User: The target is a type II toxin-antitoxin system RelE/ParE family toxin from Brevundimonas sp.

Target sequence: MNRAVVYTLAAERDLLAIYRFIARDKPDAALAYVTDIREKLESLAEFPMMGRAVGKARLWPVQPNALAKYRVLQREVEIIRIVYAGQGL

Starting binder: DNIYLELTDEQLAIFGDNPAVFKMDGKTYVDAVQFFDEQDDGGDDDDEQTVLFMKLYLQWWESQQ

Computed backbone of the complex, before any changes:
């Protein structure tokens, strides 16, 4: 039985900010990058322990320049934050 | 394994007096486990400390590969 992957409001705002930052110069690349992040995060439904446990949080480098913070609940994996380490952040 | 992320003076100013910050051998660090254990689940996840911490963690993780 797979868990649902859900996003906090902060995580959704993080994804939008990443898209906007990259899209200033490369809108097709921005869409592809964010889409890939979402697809990788959806795999946590089946493999929720992929990220490293660090205290109460789990951290997973979903891209070379992107890190997701999430937690595993009984029926959900909740994506809490997504940080992009590209220029400007 | 302990995860201690070294802070520059500029980065230390962002963490302020966060209790996960400590000094060892003349350098300043943030303890990763303590940082997340002391966050409230309903806390402010948009704060500057969390963003900086996650960037430092990613840098550290990449240096270990």
């Amino acid at each position: 039985m797979n868990r649902a992957v859900v996003y906090t409001l902060a995580a959704e705002r993080d994804l939008l900010a990443i898209y906007r930052f990259i899209a200033r110069d490369k809108p097709d690349a921005a869409l592809a990058y964010v889409t890939d992040i979402r697809e990788k995060l959806e795999s946590l439904a089946e493999f929720p322990m992929m990220g490293r446990a660090v205290g109460k949080a789990r951290l997973w480098p979903v891209q070379p320049n992107a890190l997701a913070k999430y937690r595993v609940l009984q029926r959900e994996v909740e994506i809490i934050r997504i940080v992009y380490a590209g220029q400007g952040l | 394994d302990n995860i201690y992320l070294e802070l520059t003076d500029e980065q230390l100013a962002i963490f302020g007096d966060n209790p996960a910050v400590f000094k060892m051998d003349g350098k300043t660090y943030v303890d990763a486990v303590q940082f997340f254990d002391e966050q409230d689940d309903g806390g402010d996840d948009d704060d500057e400390q969390t963003v900086l911490f996650m960037k430092l963690y990613l840098q550290w993780w990449e240096s270990q590969q």

Reply: All structures and effects on binding here are computed predictions, not measurements.

User: What does glycine in place of the binder's Val33 do?

Reply: The variant is expected to bind about as well as the start. Val33, in helix 2, rests against target Gly55, while glycine only grazes Val54 and Gly55, so that packing seems to contribute little. Valine stays.

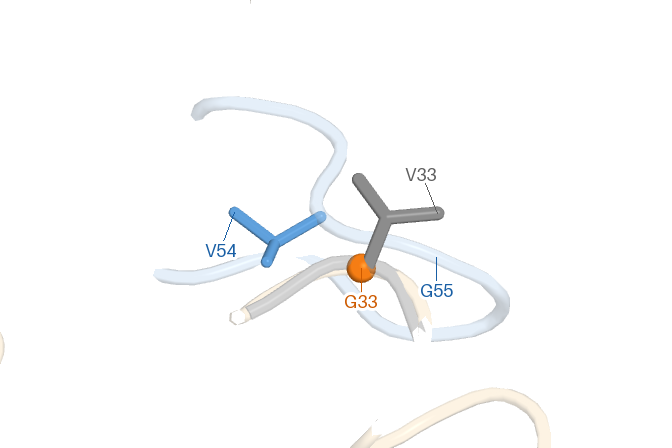
Glycine (orange) in place of Val33 (gray), with target Val54 and Gly55 in blue. Here and below, any dashes link polar atoms that lie close in one sampled model; the text follows the consensus of the predictions, so the two can differ.

User: And phenylalanine in place of Lys55, with tyrosine in place of Trp60?

Reply: Predicted binding is similar, and neither helix 3 change is kept. Phenylalanine retains lysine's packing against target Val83 and Leu89 and adds Ala85 and Gly88. Tyrosine loses tryptophan's contact with target Arg52, and binder Tyr57 leaves target Val54. Gains and losses may cancel.

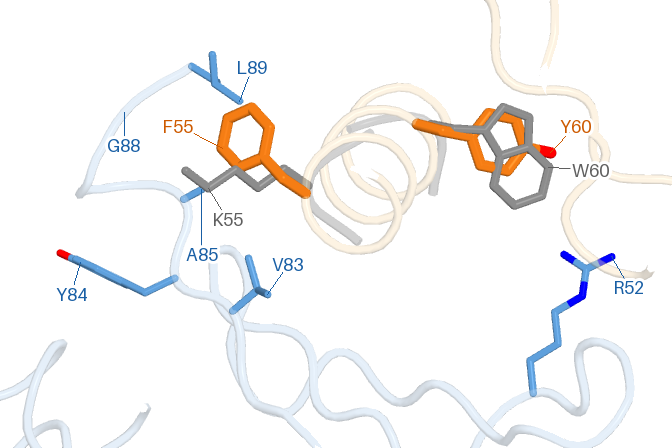
Phenylalanine and tyrosine in place of Lys55 and Trp60, with target Arg52, Val83 and Leu89.

User: Tryptophan in place of Ile3, with glutamine in place of Asp45?

Reply: This is expected to be a weaker binder. In strand 1, tryptophan adds target Val54 to isoleucine's Arg52 contact, while loop position 45 has no stable partner either way. Helix 3 gains contacts, but helix 2 loses packing against target Gly55 and Ala57, which may cost more.

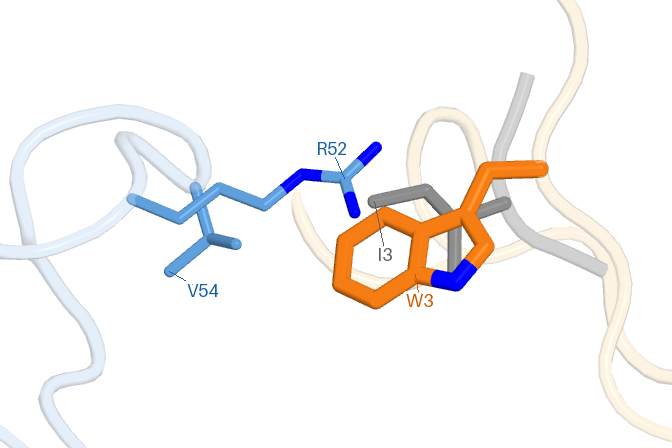
Tryptophan in place of Ile3, with target Arg52 and Val54.

User: What about glutamate in place of Met54?

Reply: A far weaker binder is expected. Met54, in helix 3, lies against target Leu67, Ala68, Lys69, Arg81 and Val83, and the variant cannot be placed reliably. Despite the two basic residues, this patch probably needs a nonpolar side chain, since burying a charge is costly.

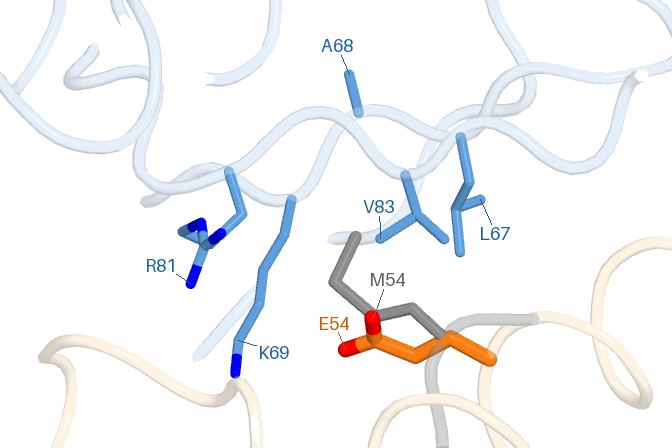
Glutamate in place of Met54, with target Leu67, Ala68, Lys69, Arg81 and Val83.

User: Isoleucine in place of Ala32, plus methionine in place of Leu58?

Reply: This too is expected to be a much weaker binder. Ala32, in helix 2, skims target Val54, and Leu58, in helix 3, sits against target Asn65, Ala66 and Leu67. The variant's placement is uncertain, and neither change can be blamed alone.

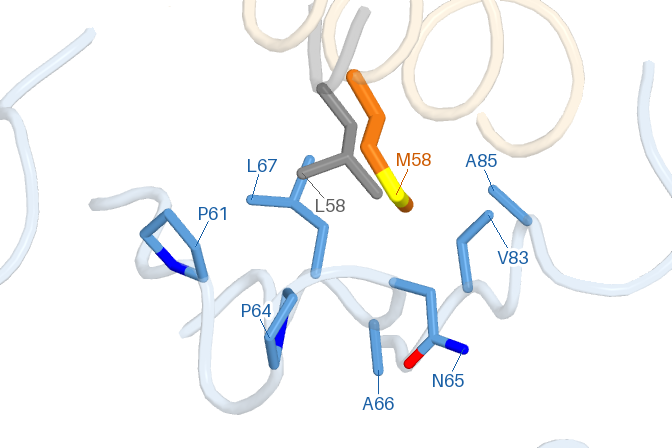
Methionine in place of Leu58, with target Asn65, Ala66 and Leu67.

User: How does tyrosine in place of Trp61 fare?

Reply: Expected binding hardly moves, so tryptophan stays. Either ring packs from helix 3 against target Pro61, suggesting that the smaller aromatic suffices.

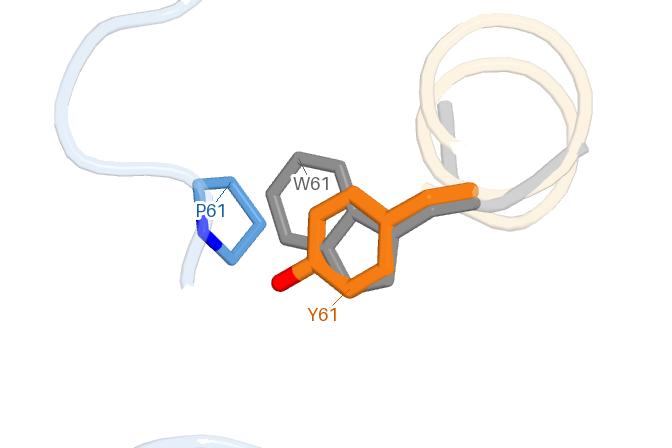
Tyrosine in place of Trp61, with target Pro61.

User: Leucine in place of Asp37, and tryptophan in place of Gln39?

Reply: The pair is expected to make a far weaker binder. Asp37, in helix 2, touches target Gly55 and hydrogen-bonds with Lys56, while loop residue Gln39 bonds with target Lys56 and Lys69. No dependable arrangement emerges for the variant, perhaps because greasy side chains cannot replace the polar ones' bonds.

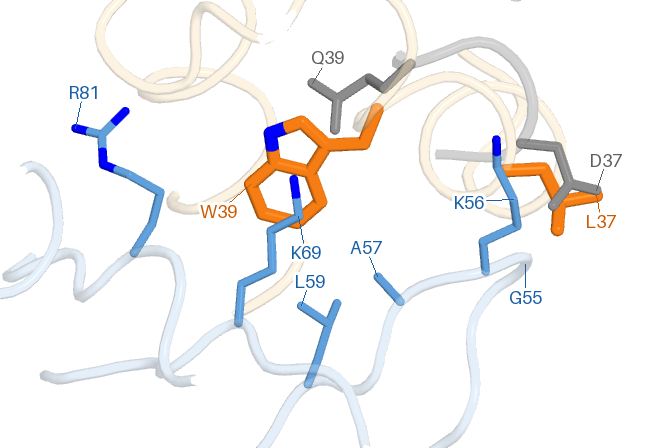
Leucine and tryptophan in place of Asp37 and Gln39, overlaid on the earlier pose, with target Gly55, Lys56 and Lys69.

User: Arginine in place of Glu62?

Reply: This is expected to be a stronger binder and becomes the best design so far. Both side chains, in helix 3, merely brush target Pro64 and Asn65, so contacts do not explain it. The charge reversal may play a part.

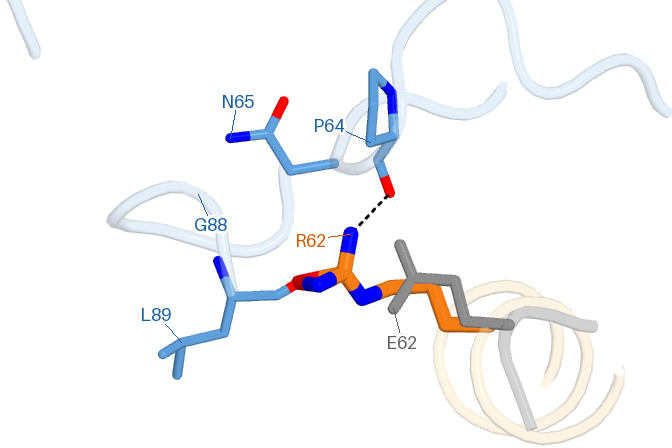
Arginine in place of Glu62, with target Pro64 and Asn65.

User: Asparagine in place of Thr28?

Reply: Predicted binding matches the best design so far, and the change is dropped. Neither residue at this strand 3 position has a lasting target contact.

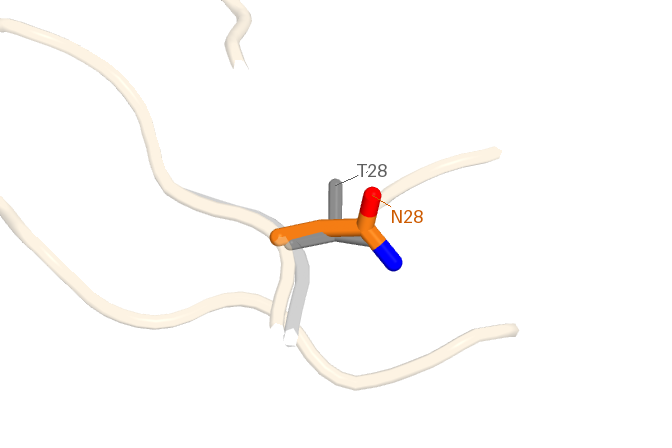
Asparagine in place of Thr28, with no target residue close enough to draw.

User: What happens with tyrosine in place of Leu58?

Reply: The expectation is a weaker binder. Tyrosine keeps target Asn65 and Leu67, trades Ala66 for Pro64 and Ala85, and hydrogen-bonds to Pro64's backbone. Binder Gln39 loses its backbone bond to target Lys56. Despite added contacts, the ring may fit less comfortably than leucine.

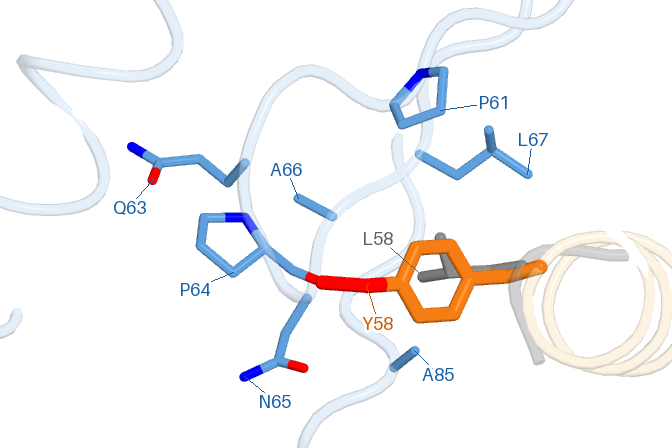
Tyrosine in place of Leu58, with target Pro64, Asn65, Ala66, Leu67 and Ala85.

User: Aspartate in place of Gln39, with asparagine in place of Arg62?

Reply: That variant is expected to be a weaker binder. Asparagine gains a hydrogen bond to target Pro64's backbone, but aspartate gives up glutamine's bonds to target Lys56 and Lys69. Those losses, the missing arginine, or both could be responsible.

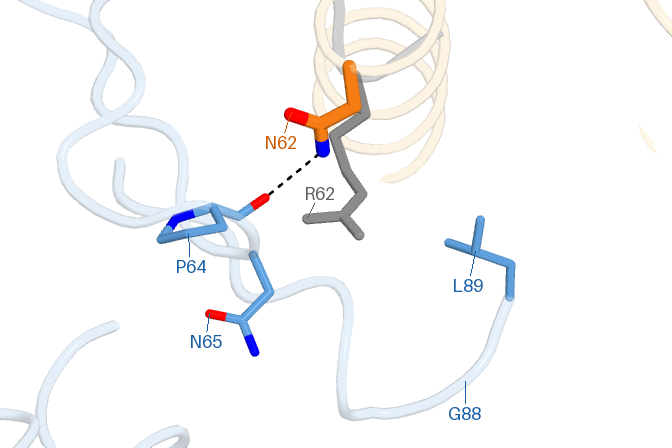
Asparagine in place of Arg62, with target Pro64 and Asn65.

User: Lysine in place of Asp40?

Reply: No real difference in binding is predicted, so aspartate stays. Neither residue engages the target steadily from this loop, which may be why either charge is tolerated.

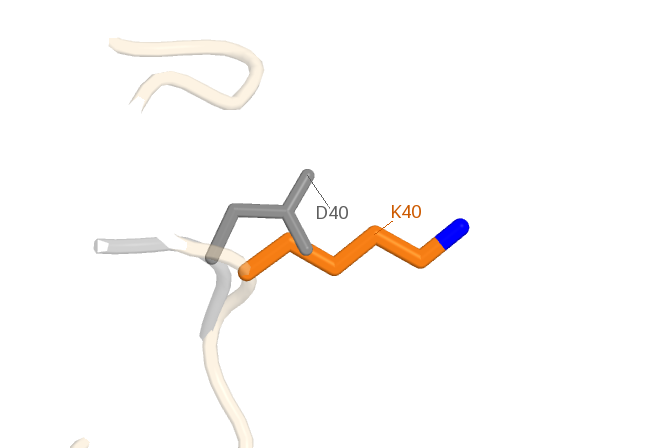
Lysine in place of Asp40, with no target residue near enough to show.

User: And aspartate in place of Phe36?

Reply: It is expected to be a comparable binder. Phe36, in helix 2, packs against target Val54, Ala57, Leu59 and Lys69. Aspartate touches target Val54 and Gly55, hydrogen-bonds to the Lys56 and Ala57 backbone, and forms a salt bridge with Lys69. Binder Asp40 also pairs with target Lys56. Polar contacts apparently compensate for the ring, but phenylalanine stays.

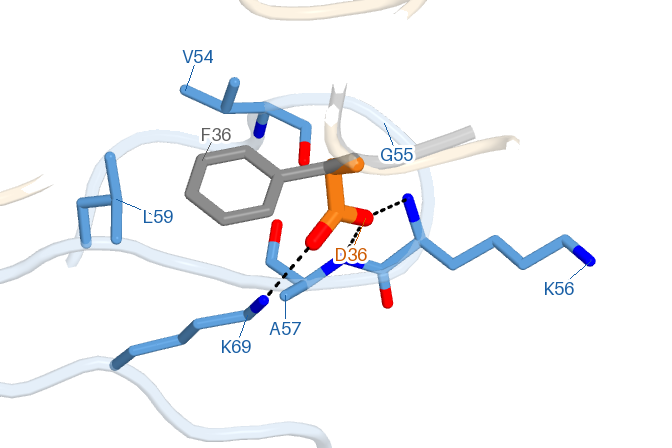
Aspartate in place of Phe36, with target Val54, Lys56, Ala57, Leu59 and Lys69.

User: Tyrosine in place of Trp61, together with lysine in place of Arg62?

Reply: Modelled binding stays level, and neither is adopted. Tyrosine again covers target Pro61, while lysine preserves the positive charge and hydrogen-bonds to target Asn65, which arginine only brushes.

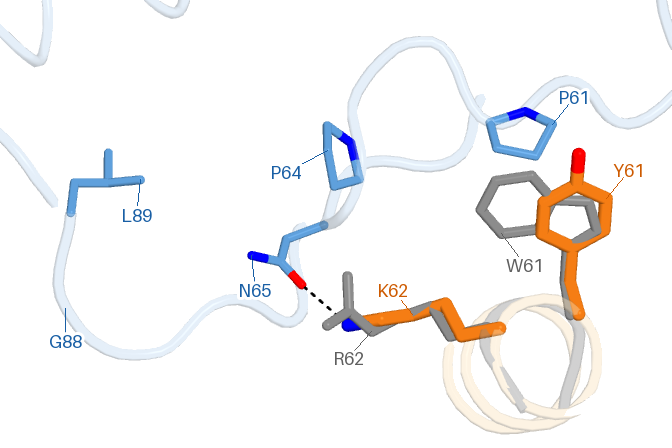
Tyrosine and lysine in place of Trp61 and Arg62, with target Pro61, Pro64 and Asn65.

User: Isoleucine in place of Val33, with phenylalanine in place of Asp46?

Reply: A much weaker binder is predicted. Isoleucine packs against target Val54, which valine now only grazes. Loop residue Asp46 skims target Ala10, Arg13 and Arg81, whereas phenylalanine settles on Asp14, Ile82 and Val83. The binder shifts, and its Phe36 and Asp37 lose packing, possibly because the new ring pulls it out of position.

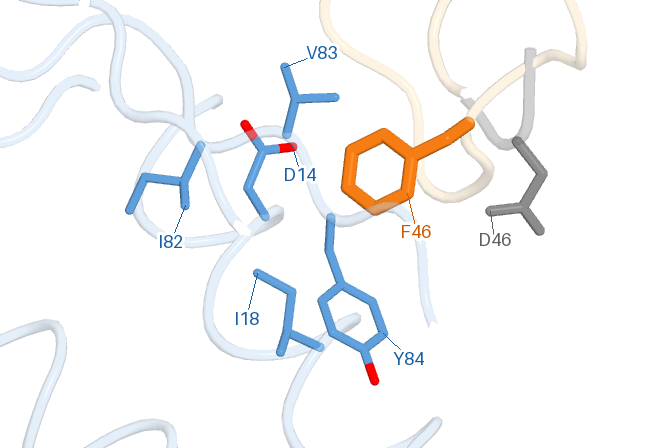
Phenylalanine in place of Asp46, with the old binder overlaid on the new pose beside target Asp14, Ile82 and Val83.

User: Asparagine in place of Asp37?

Reply: Binding is expected to be much the same, and aspartate stays. Asparagine keeps the contact with target Gly55 and the hydrogen bonds with Lys56, so the charge appears dispensable.

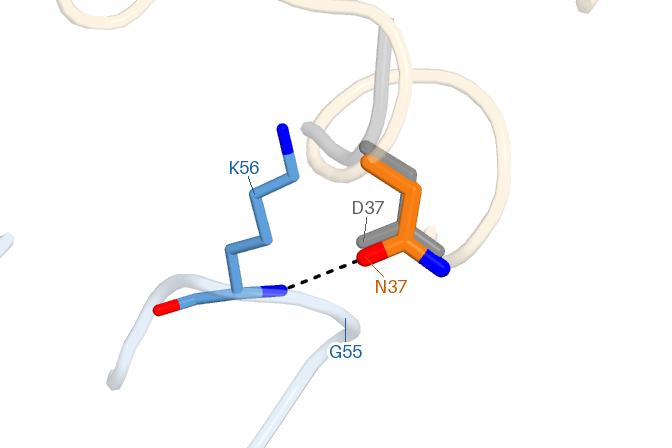
Asparagine in place of Asp37, with target Gly55 and Lys56.

User: Asparagine in place of Thr28, with leucine in place of Phe53?

Reply: This variant is expected to be a stronger binder, and both changes are kept. Neither position holds a target contact before or after. Elsewhere, binder Ile3 gains target Val54 and binder Lys55 gains target Leu89, while Gln39 loses its backbone bond. Asparagine alone makes little difference, so leucine may help helix 3 settle, though it is never tried alone.

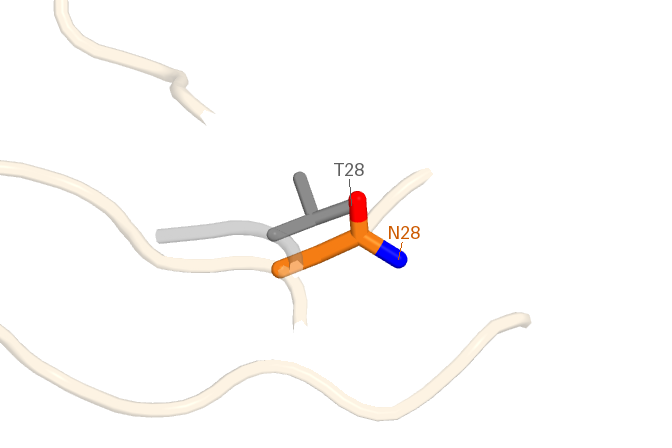
Asparagine in place of Thr28, with no target residue within drawing range.

User: Which design is best overall?

Reply: The one carrying Asn28, Leu53 and Arg62, expected to be a far stronger binder than the start, with a confidently predicted interface: DNIYLELTDEQLAIFGDNPAVFKMDGKNYVDAVQFFDEQDDGGDDDDEQTVLLMKLYLQWWRSQQ

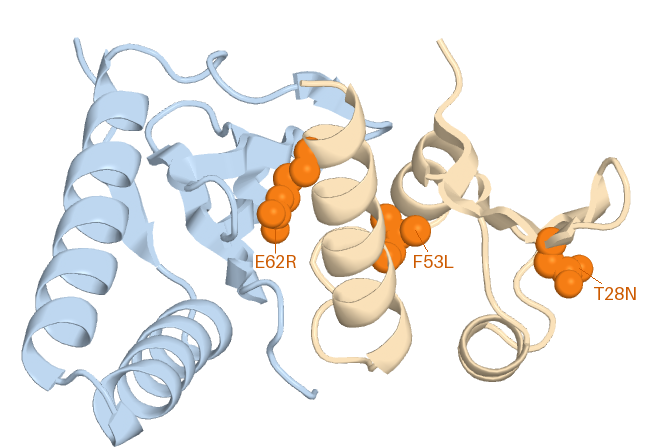
The final complex, with the target pale blue, the binder pale orange and changed side chains as orange spheres.

User: What does this target want from a binder?

Reply: The predictions favor nonpolar packing from binder Met54, Tyr57 and Leu58 around target Leu67, and an aromatic at binder position 61 against target Pro61. Near target Lys56 and Lys69, they favor hydrogen bonding from aspartate or asparagine at binder position 37 and glutamine at 39, while 36 accepts phenylalanine or aspartate. Outside the main contacts, they favor a positive side chain at binder position 62, and Leu53 together with Asn28.

They disfavor glutamate at 54 and tyrosine at 58. Bulky hydrophobic residues at 37, 39 and 46, and isoleucine at 32 with methionine at 58, also look risky, though that evidence comes only from paired changes.